# Design review: an antibody Fv against ribosomal protein bS20

The target was bS20, a protein of the small ribosomal subunit, from Verrucomicrobiota. Its site was almost entirely helical, mixing hydrophobic side chains with serines, threonines and arginines.

Target sequence: MPNIKSAKRRMRSDEVKQTRNRGIKSSLKTAERRLDDAIKDGNKENTSSALKDVNSSYDRAAKHGVIHASKASRKKSRLAARANAAA

Starting Fv: VH: EVQLVQSGAEVKKPGSSVKVSCKASGGSLFFYAVSWVRQAPGQGLEWMGVIIPLIRVANYAQKFQGRVTITADESTSTAYMELSSLRSEDTAVYYCARSLSWYSPLDYWGQGTLVTVSS VL: NFMLTQPHSVSESPGKTVTISCTRSSGSIDDNHVQWYQQRPGSAPTTVIYEDDERPSGVPDRFSGSIDSSSNSASLTISGLKTEDEADYYCQSYDSSLGVYVFGGGTKLTVL

Here is the predicted structure of the unmutated complex.
Amino acid sequence: MPNIKSAKRRMRSDEVKQTRNRGIKSSLKTAERRLDDAIKDGNKENTSSALKDVNSSYDRAAKHGVIHASKASRKKSRLAARANAAA
Amino acid sequence: EVQLVQSGAEVKKPGSSVKVSCKASGGSLFFYAVSWVRQAPGQGLEWMGVIIPLIRVANYAQKFQGRVTITADESTSTAYMELSSLRSEDTAVYYCARSLSWYSPLDYWGQGTLVTVSS
Amino acid sequence: NFMLTQPHSVSESPGKTVTISCTRSSGSIDDNHVQWYQQRPGSAPTTVIYEDDERPSGVPDRFSGSIDSSSNSASLTISGLKTEDEADYYCQSYDSSLGVYVFGGGTKLTVL
């Protein structure tokens, strides 16, 4: 009886967590898009601000286990390169 | 069961700012998306913006870009919406609403906060 | 971004069926899910249909949602109308490229 209830709760918790994490990943893509838009507009101040914001968001996502720390590091490196290449 | 409790009604003068709070009880906002939706008297629902508190990413409807700021306080499970440079047409009931993610239905709504902007 | 257009008002007699349309102005209605909200006077909205045609627990099966790709629209159908169904109804979808929610203008349902 306890194992059946525990398995049920774990499965429901896993589905909620997966949906939540998917939404967080989608919002990270929105933050990336803001950086790309700032780069396209040539606005240096907005580009610097957007880069700081997206880097902070990736760090927080990694801290809370939404994405792996190594993936967050690679994403931040690529985003910084993209911002620097456009400057 | 999650309840969203908003701060009380406010009367504001044109040109000022208002900051409305939305506190979760019986649950948390931290891992979810929180939207703000307003409704002028006799008018329809108008989405203003969203935040995901965990990663501090917010997004705004273009109409409000530059005047609205949506924030959250992790320690108190509270979201905030601040609208600046108020005008009489900003008179509305302001709702907060929680969703599981950015693309999910708004499944829990606060009771609404009436903001009246008058001279 | 796009707009969702609803009739301003509809009315029908108790026991009859009403359909409220929600037409997307640009892009495809099929691109993103459509929700329907009911709002009674003085109250916050509540969901009656989510993900085009799903009902939340507690919503009667006389409420149904559908998508018509050819007219680029969503519809809320309420059969067996009751006086308690008198409310404002809003459709809502997403512009995922901008990361925003889009509401229809709302429809006042009168049950005569």

Every structure and binding effect described here was predicted by computation, not measured. Residues are numbered sequentially along each chain, not by an antibody scheme.

In the starting design, heavy CDR2 lay against target Ile24, Leu28, Arg34, Ser57, Arg60, Ala61 and His64. Heavy CDR1 met target Arg20 and His64, while heavy CDR3 reached target Val16, Thr19 and Ser27.

## Hydrophobic side chains of heavy CDR2 and CDR3

Per the model, binding after heavy L54F fell far below that of the starting design. Leucine had rested against target Ile24 and His64, with a backbone hydrogen bond to Arg60. The candidate could not be placed reliably on the target, so crowding by the larger ring was only a plausible explanation. Leucine stayed.

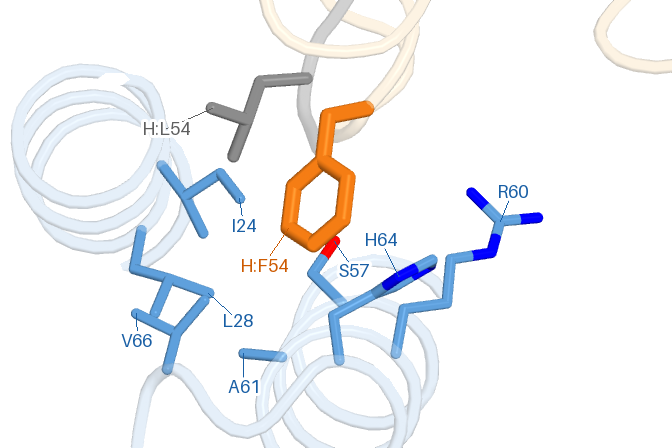
Heavy L54F near target Ile24, Arg60 and His64, with the old side chain gray, the new one orange and target residues blue. Throughout, dashed lines are the polar contacts of just the one model drawn; a bond that most other predictions lack is treated as absent in the text.

Had heavy W102F been adopted, the target would have been held about as tightly, according to the prediction. Phenylalanine kept the contact with target Ser27, and heavy Ser101 gained one with target Gly23. A smaller aromatic ring apparently sufficed, but tryptophan was retained.

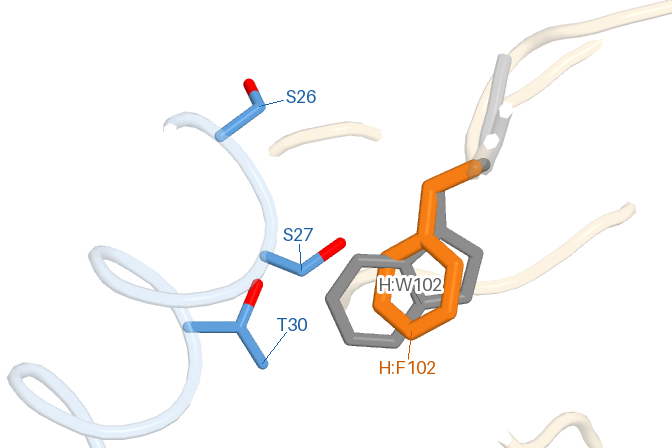
Heavy W102F beside target Ser26, Ser27 and Thr30.

Heavy I55V was flagged for a large predicted gain in affinity. Like isoleucine, valine touched target Ile24, Leu28, Ser57 and Ala61 and made a backbone hydrogen bond to Ser57, so the contacts alone did not explain the gain. The pose shifted, suggesting that a side chain shorter by one carbon let the loop seat better. This became the best design so far.

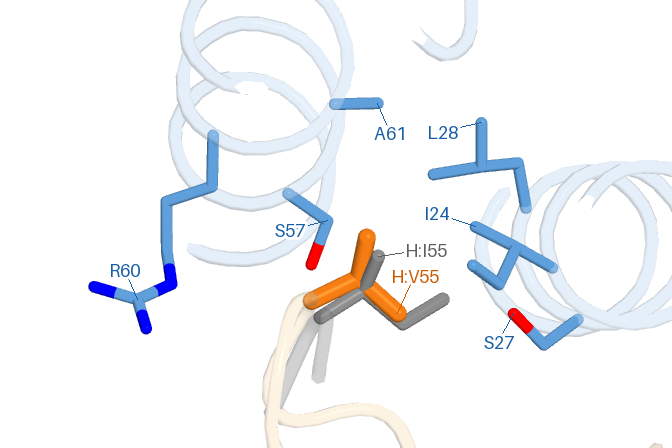
Heavy I55V among target Ile24, Leu28, Ser57 and Ala61.

## The CDR1 loops and the flank of heavy CDR2

What light H33F did in the model was lower affinity. Histidine had no consistent partner on the target, whereas phenylalanine met target Lys5 and Lys8, and the pose moved. Contact outside the main site may have drawn the Fv away from a better fit. Histidine was kept.

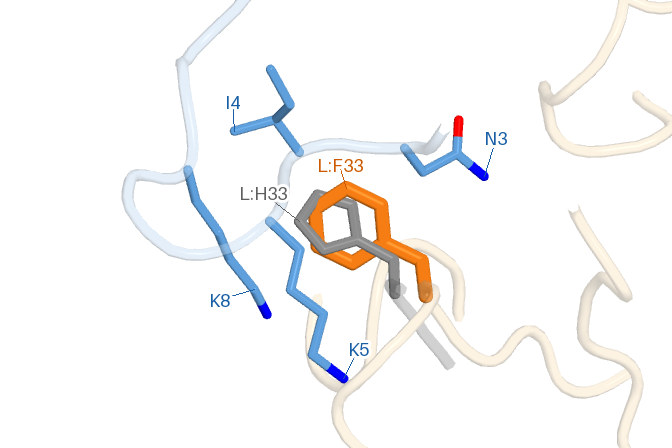
Light H33F near target Asn3, Ile4, Lys5 and Lys8.

Computed binding after heavy N59V moved upward from the best design so far. Asparagine had hydrogen-bonded to target Arg34; valine only grazed that residue and Thr30, while heavy Trp102 gained contact with target Ser26. The lost bond may have been worth little, since polar groups must give up water to pair. The substitution was carried forward alongside heavy I55V.

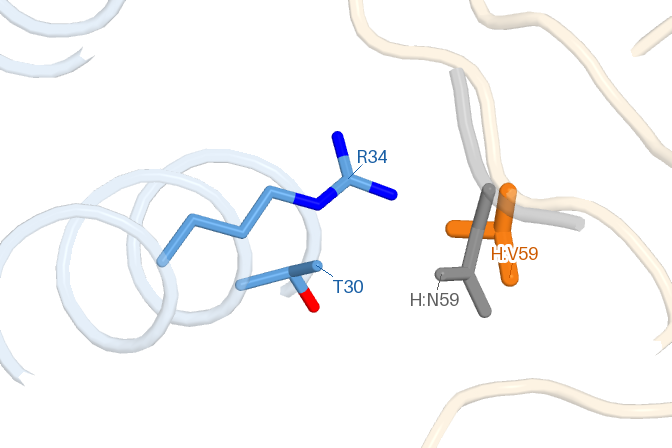
Heavy N59V beside target Thr30 and Arg34.

With heavy Y32F adopted, the target was expected to be held more weakly. Tyrosine had leaned on target Arg20, but phenylalanine made no lasting contact. Heavy Trp102 also lost target Ser26, although heavy Leu100 gained target Val16. The hydroxyl probably helped hold the ring by the arginine, and tyrosine remained.

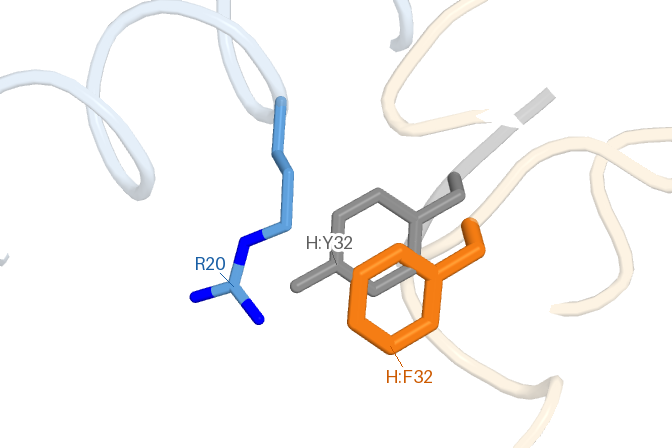
Heavy Y32F beside target Arg20.

## The heavy loops along the helical face

Heavy L54N with heavy Y103R drew a flag for a large predicted loss of affinity. Leucine had occupied the surface at target Ile24 and His64, while tyrosine had only brushed target Ser26. No dependable pose emerged. Losing the hydrophobic leucine seemed the likelier cause, but the substitutions were not separated, and neither was kept.

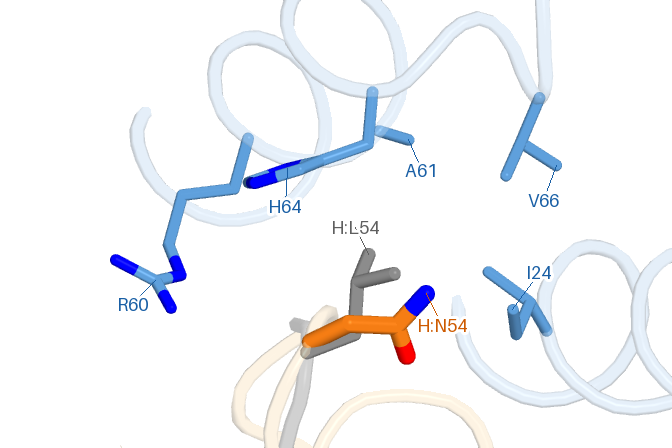
Heavy L54N, laid onto the earlier design's pose, near target Ile24, Arg60 and His64.

The modelled effect of heavy V57N was to lower affinity sharply. Valine had sat against target Ser27. Asparagine kept that contact and added hydrogen bonds to the backbone of target Ser27 and to Arg34. Those bonds presumably failed to repay the cost of taking an amide out of water, and valine stayed.

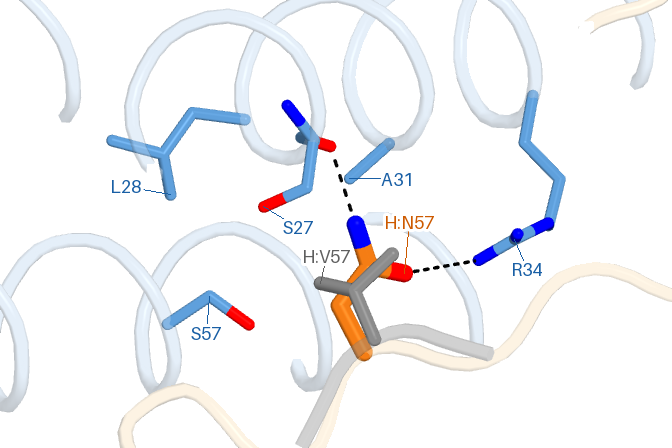
Heavy V57N near target Ser27, Leu28, Ala31 and Arg34.

Per the model, binding after heavy F31Y moved neither up nor down appreciably. Phenylalanine had touched target Arg20 and His64, and tyrosine touched only Arg20. Neither the added hydroxyl nor the lost histidine contact seemed to matter much. The candidate was set aside.

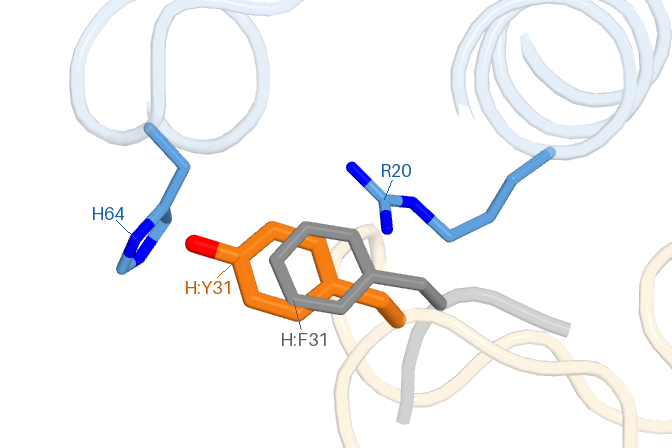
Heavy F31Y with target Arg20 and His64.

Had heavy L54Q and heavy V57T been adopted, the predicted hold on the target would have been far weaker. The pair put polar groups where leucine had met target Ile24 and His64 and valine had met target Ser27. The resulting complex was too uncertain to read new contacts from, and neither substitution could be blamed alone. Both were dropped.

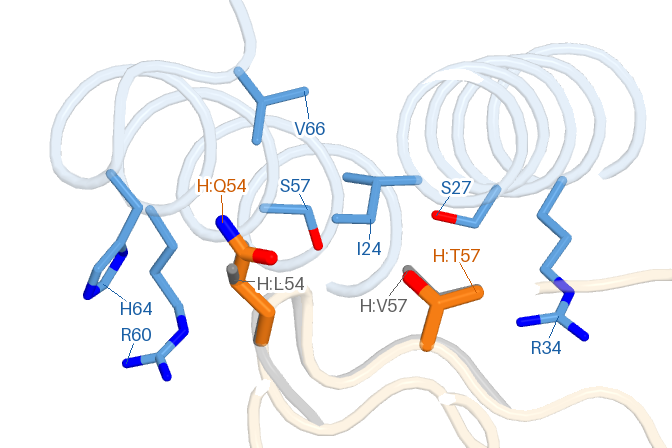
Heavy L54Q and V57T, laid onto the earlier design's pose, near target Ile24, Ser27 and His64.

Heavy Y103I was flagged as leaving computed affinity about unchanged. Tyrosine's glancing contact with target Ser26 disappeared, isoleucine found no regular partner, and heavy Leu100 picked up target Val16. The position appeared to contribute little, and the best design so far stood.

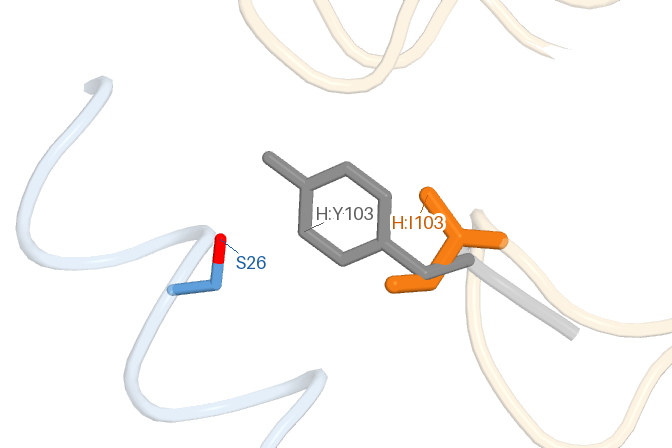
Heavy Y103I near target Ser26.

What heavy V57T and heavy W102Y did together was greatly reduce predicted affinity. Threonine kept target Ser27 and added Thr30. Tryptophan had covered target Ser26, Ser27 and Thr30 and hydrogen-bonded to Ser26, but tyrosine retained only Ser27. Heavy Val55 also lost target Ile24 and Ala61, suggesting that one or both substitutions loosened the hydrophobic center. Neither went forward.

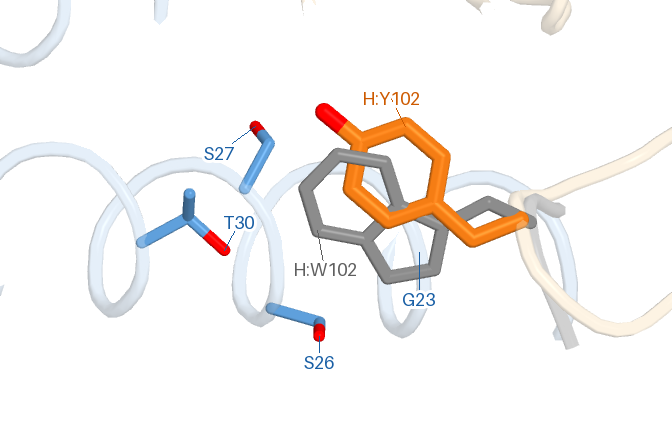
Heavy W102Y beside target Gly23, Ser26, Ser27 and Thr30.

Modelled binding after heavy P53D with heavy W102L moved steeply downward. Proline had skimmed target Arg60, and aspartate made a backbone hydrogen bond to it, but the salt bridge from heavy Glu74 to that arginine vanished. Leucine reduced tryptophan's broad contact to a faint touch on target Ser26. Heavy Ile52 traded target Ile24 for Ser27, and heavy Leu100 gained target Val16. Losing either proline's rigidity or the aromatic surface could have been responsible, and the pair was discarded.

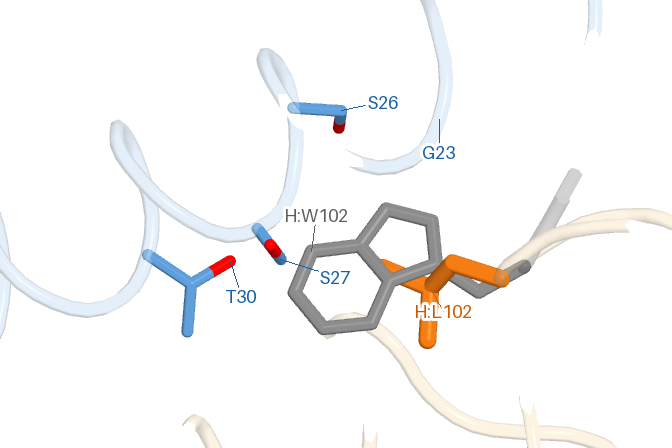
Heavy W102L beside target Gly23, Ser26, Ser27 and Thr30.

## Basic residues around the rim

With light R55E and light S57Y adopted, the target was expected to be held about equally tightly. Neither original residue had engaged it consistently. Glutamate just reached target Lys8 and tyrosine lay against target Arg10, but these outlying contacts apparently added little. The pair was not retained.

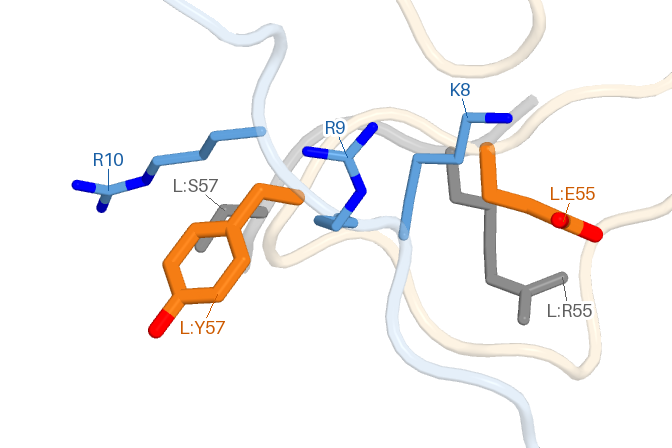
Light S57Y and R55E near target Lys8, Arg9 and Arg10.

Heavy F31E with light S97G was flagged for a predicted affinity gain. Glutamate gave up phenylalanine's contact with target His64 but stayed against Arg20 and formed a salt bridge with it. Heavy Tyr32 gained a hydrogen bond to the same arginine. On the light chain, glycine lost serine's slight contact with target Arg33. Charge pairing was a plausible reason for the gain, though neither substitution was tested alone. Both were carried forward.

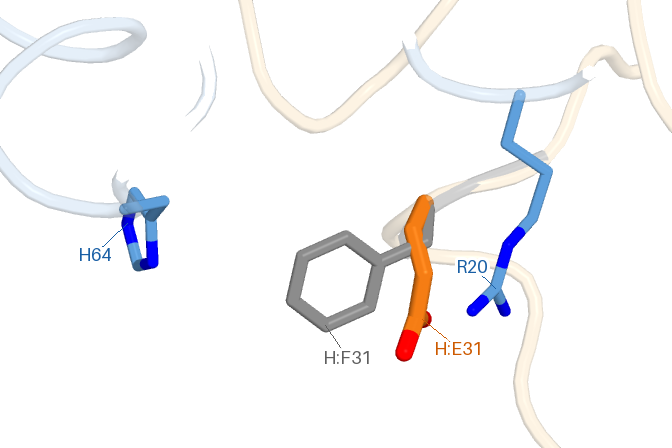
Heavy F31E with target Arg20 and His64.

## The interface as a whole

The best design overall combined heavy F31E, I55V and N59V with light S97G. It was predicted to bind far better than the starting design, and its interface was modelled with confidence.

Final Fv: VH: EVQLVQSGAEVKKPGSSVKVSCKASGGSLFEYAVSWVRQAPGQGLEWMGVIIPLVRVAVYAQKFQGRVTITADESTSTAYMELSSLRSEDTAVYYCARSLSWYSPLDYWGQGTLVTVSS VL: NFMLTQPHSVSESPGKTVTISCTRSSGSIDDNHVQWYQQRPGSAPTTVIYEDDERPSGVPDRFSGSIDSSSNSASLTISGLKTEDEADYYCQSYDSGLGVYVFGGGTKLTVL

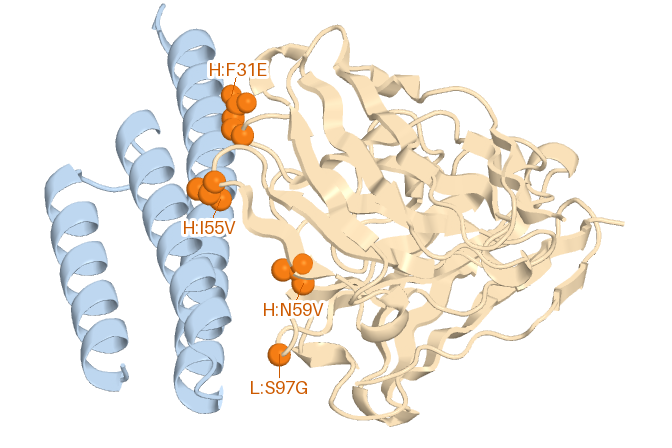
The whole final complex, with the target pale blue, the binder pale orange and side chains that differ from the start as orange spheres.

The predictions favored compact aliphatic side chains in heavy CDR2: Leu54 against target Ile24 and His64, Val55 among target Ile24, Leu28, Ser57 and Ala61, and Val57 against target Ser27. Valine also outranked asparagine at heavy position 59.

Around that center, they favored an aromatic ring at heavy position 102, over target Ser27, where tryptophan and phenylalanine performed alike. Target Arg20 was best served by heavy Tyr32 with its hydroxyl intact and by heavy Glu31, the latter assessed only together with light Gly97. Heavy Glu74 paired with target Arg60 and heavy Leu100 covered target Val16, Thr19 and Arg20, but neither was varied.

The changes to avoid, on these predictions, were an aromatic or polar residue at heavy position 54, a polar one at heavy position 57, and heavy P53D combined with W102L. Of those, only L54F and V57N were tested singly. Extra light-chain contacts near the target's N-terminus brought no predicted benefit, and added hydrogen bonds were not in themselves a sign of a better design.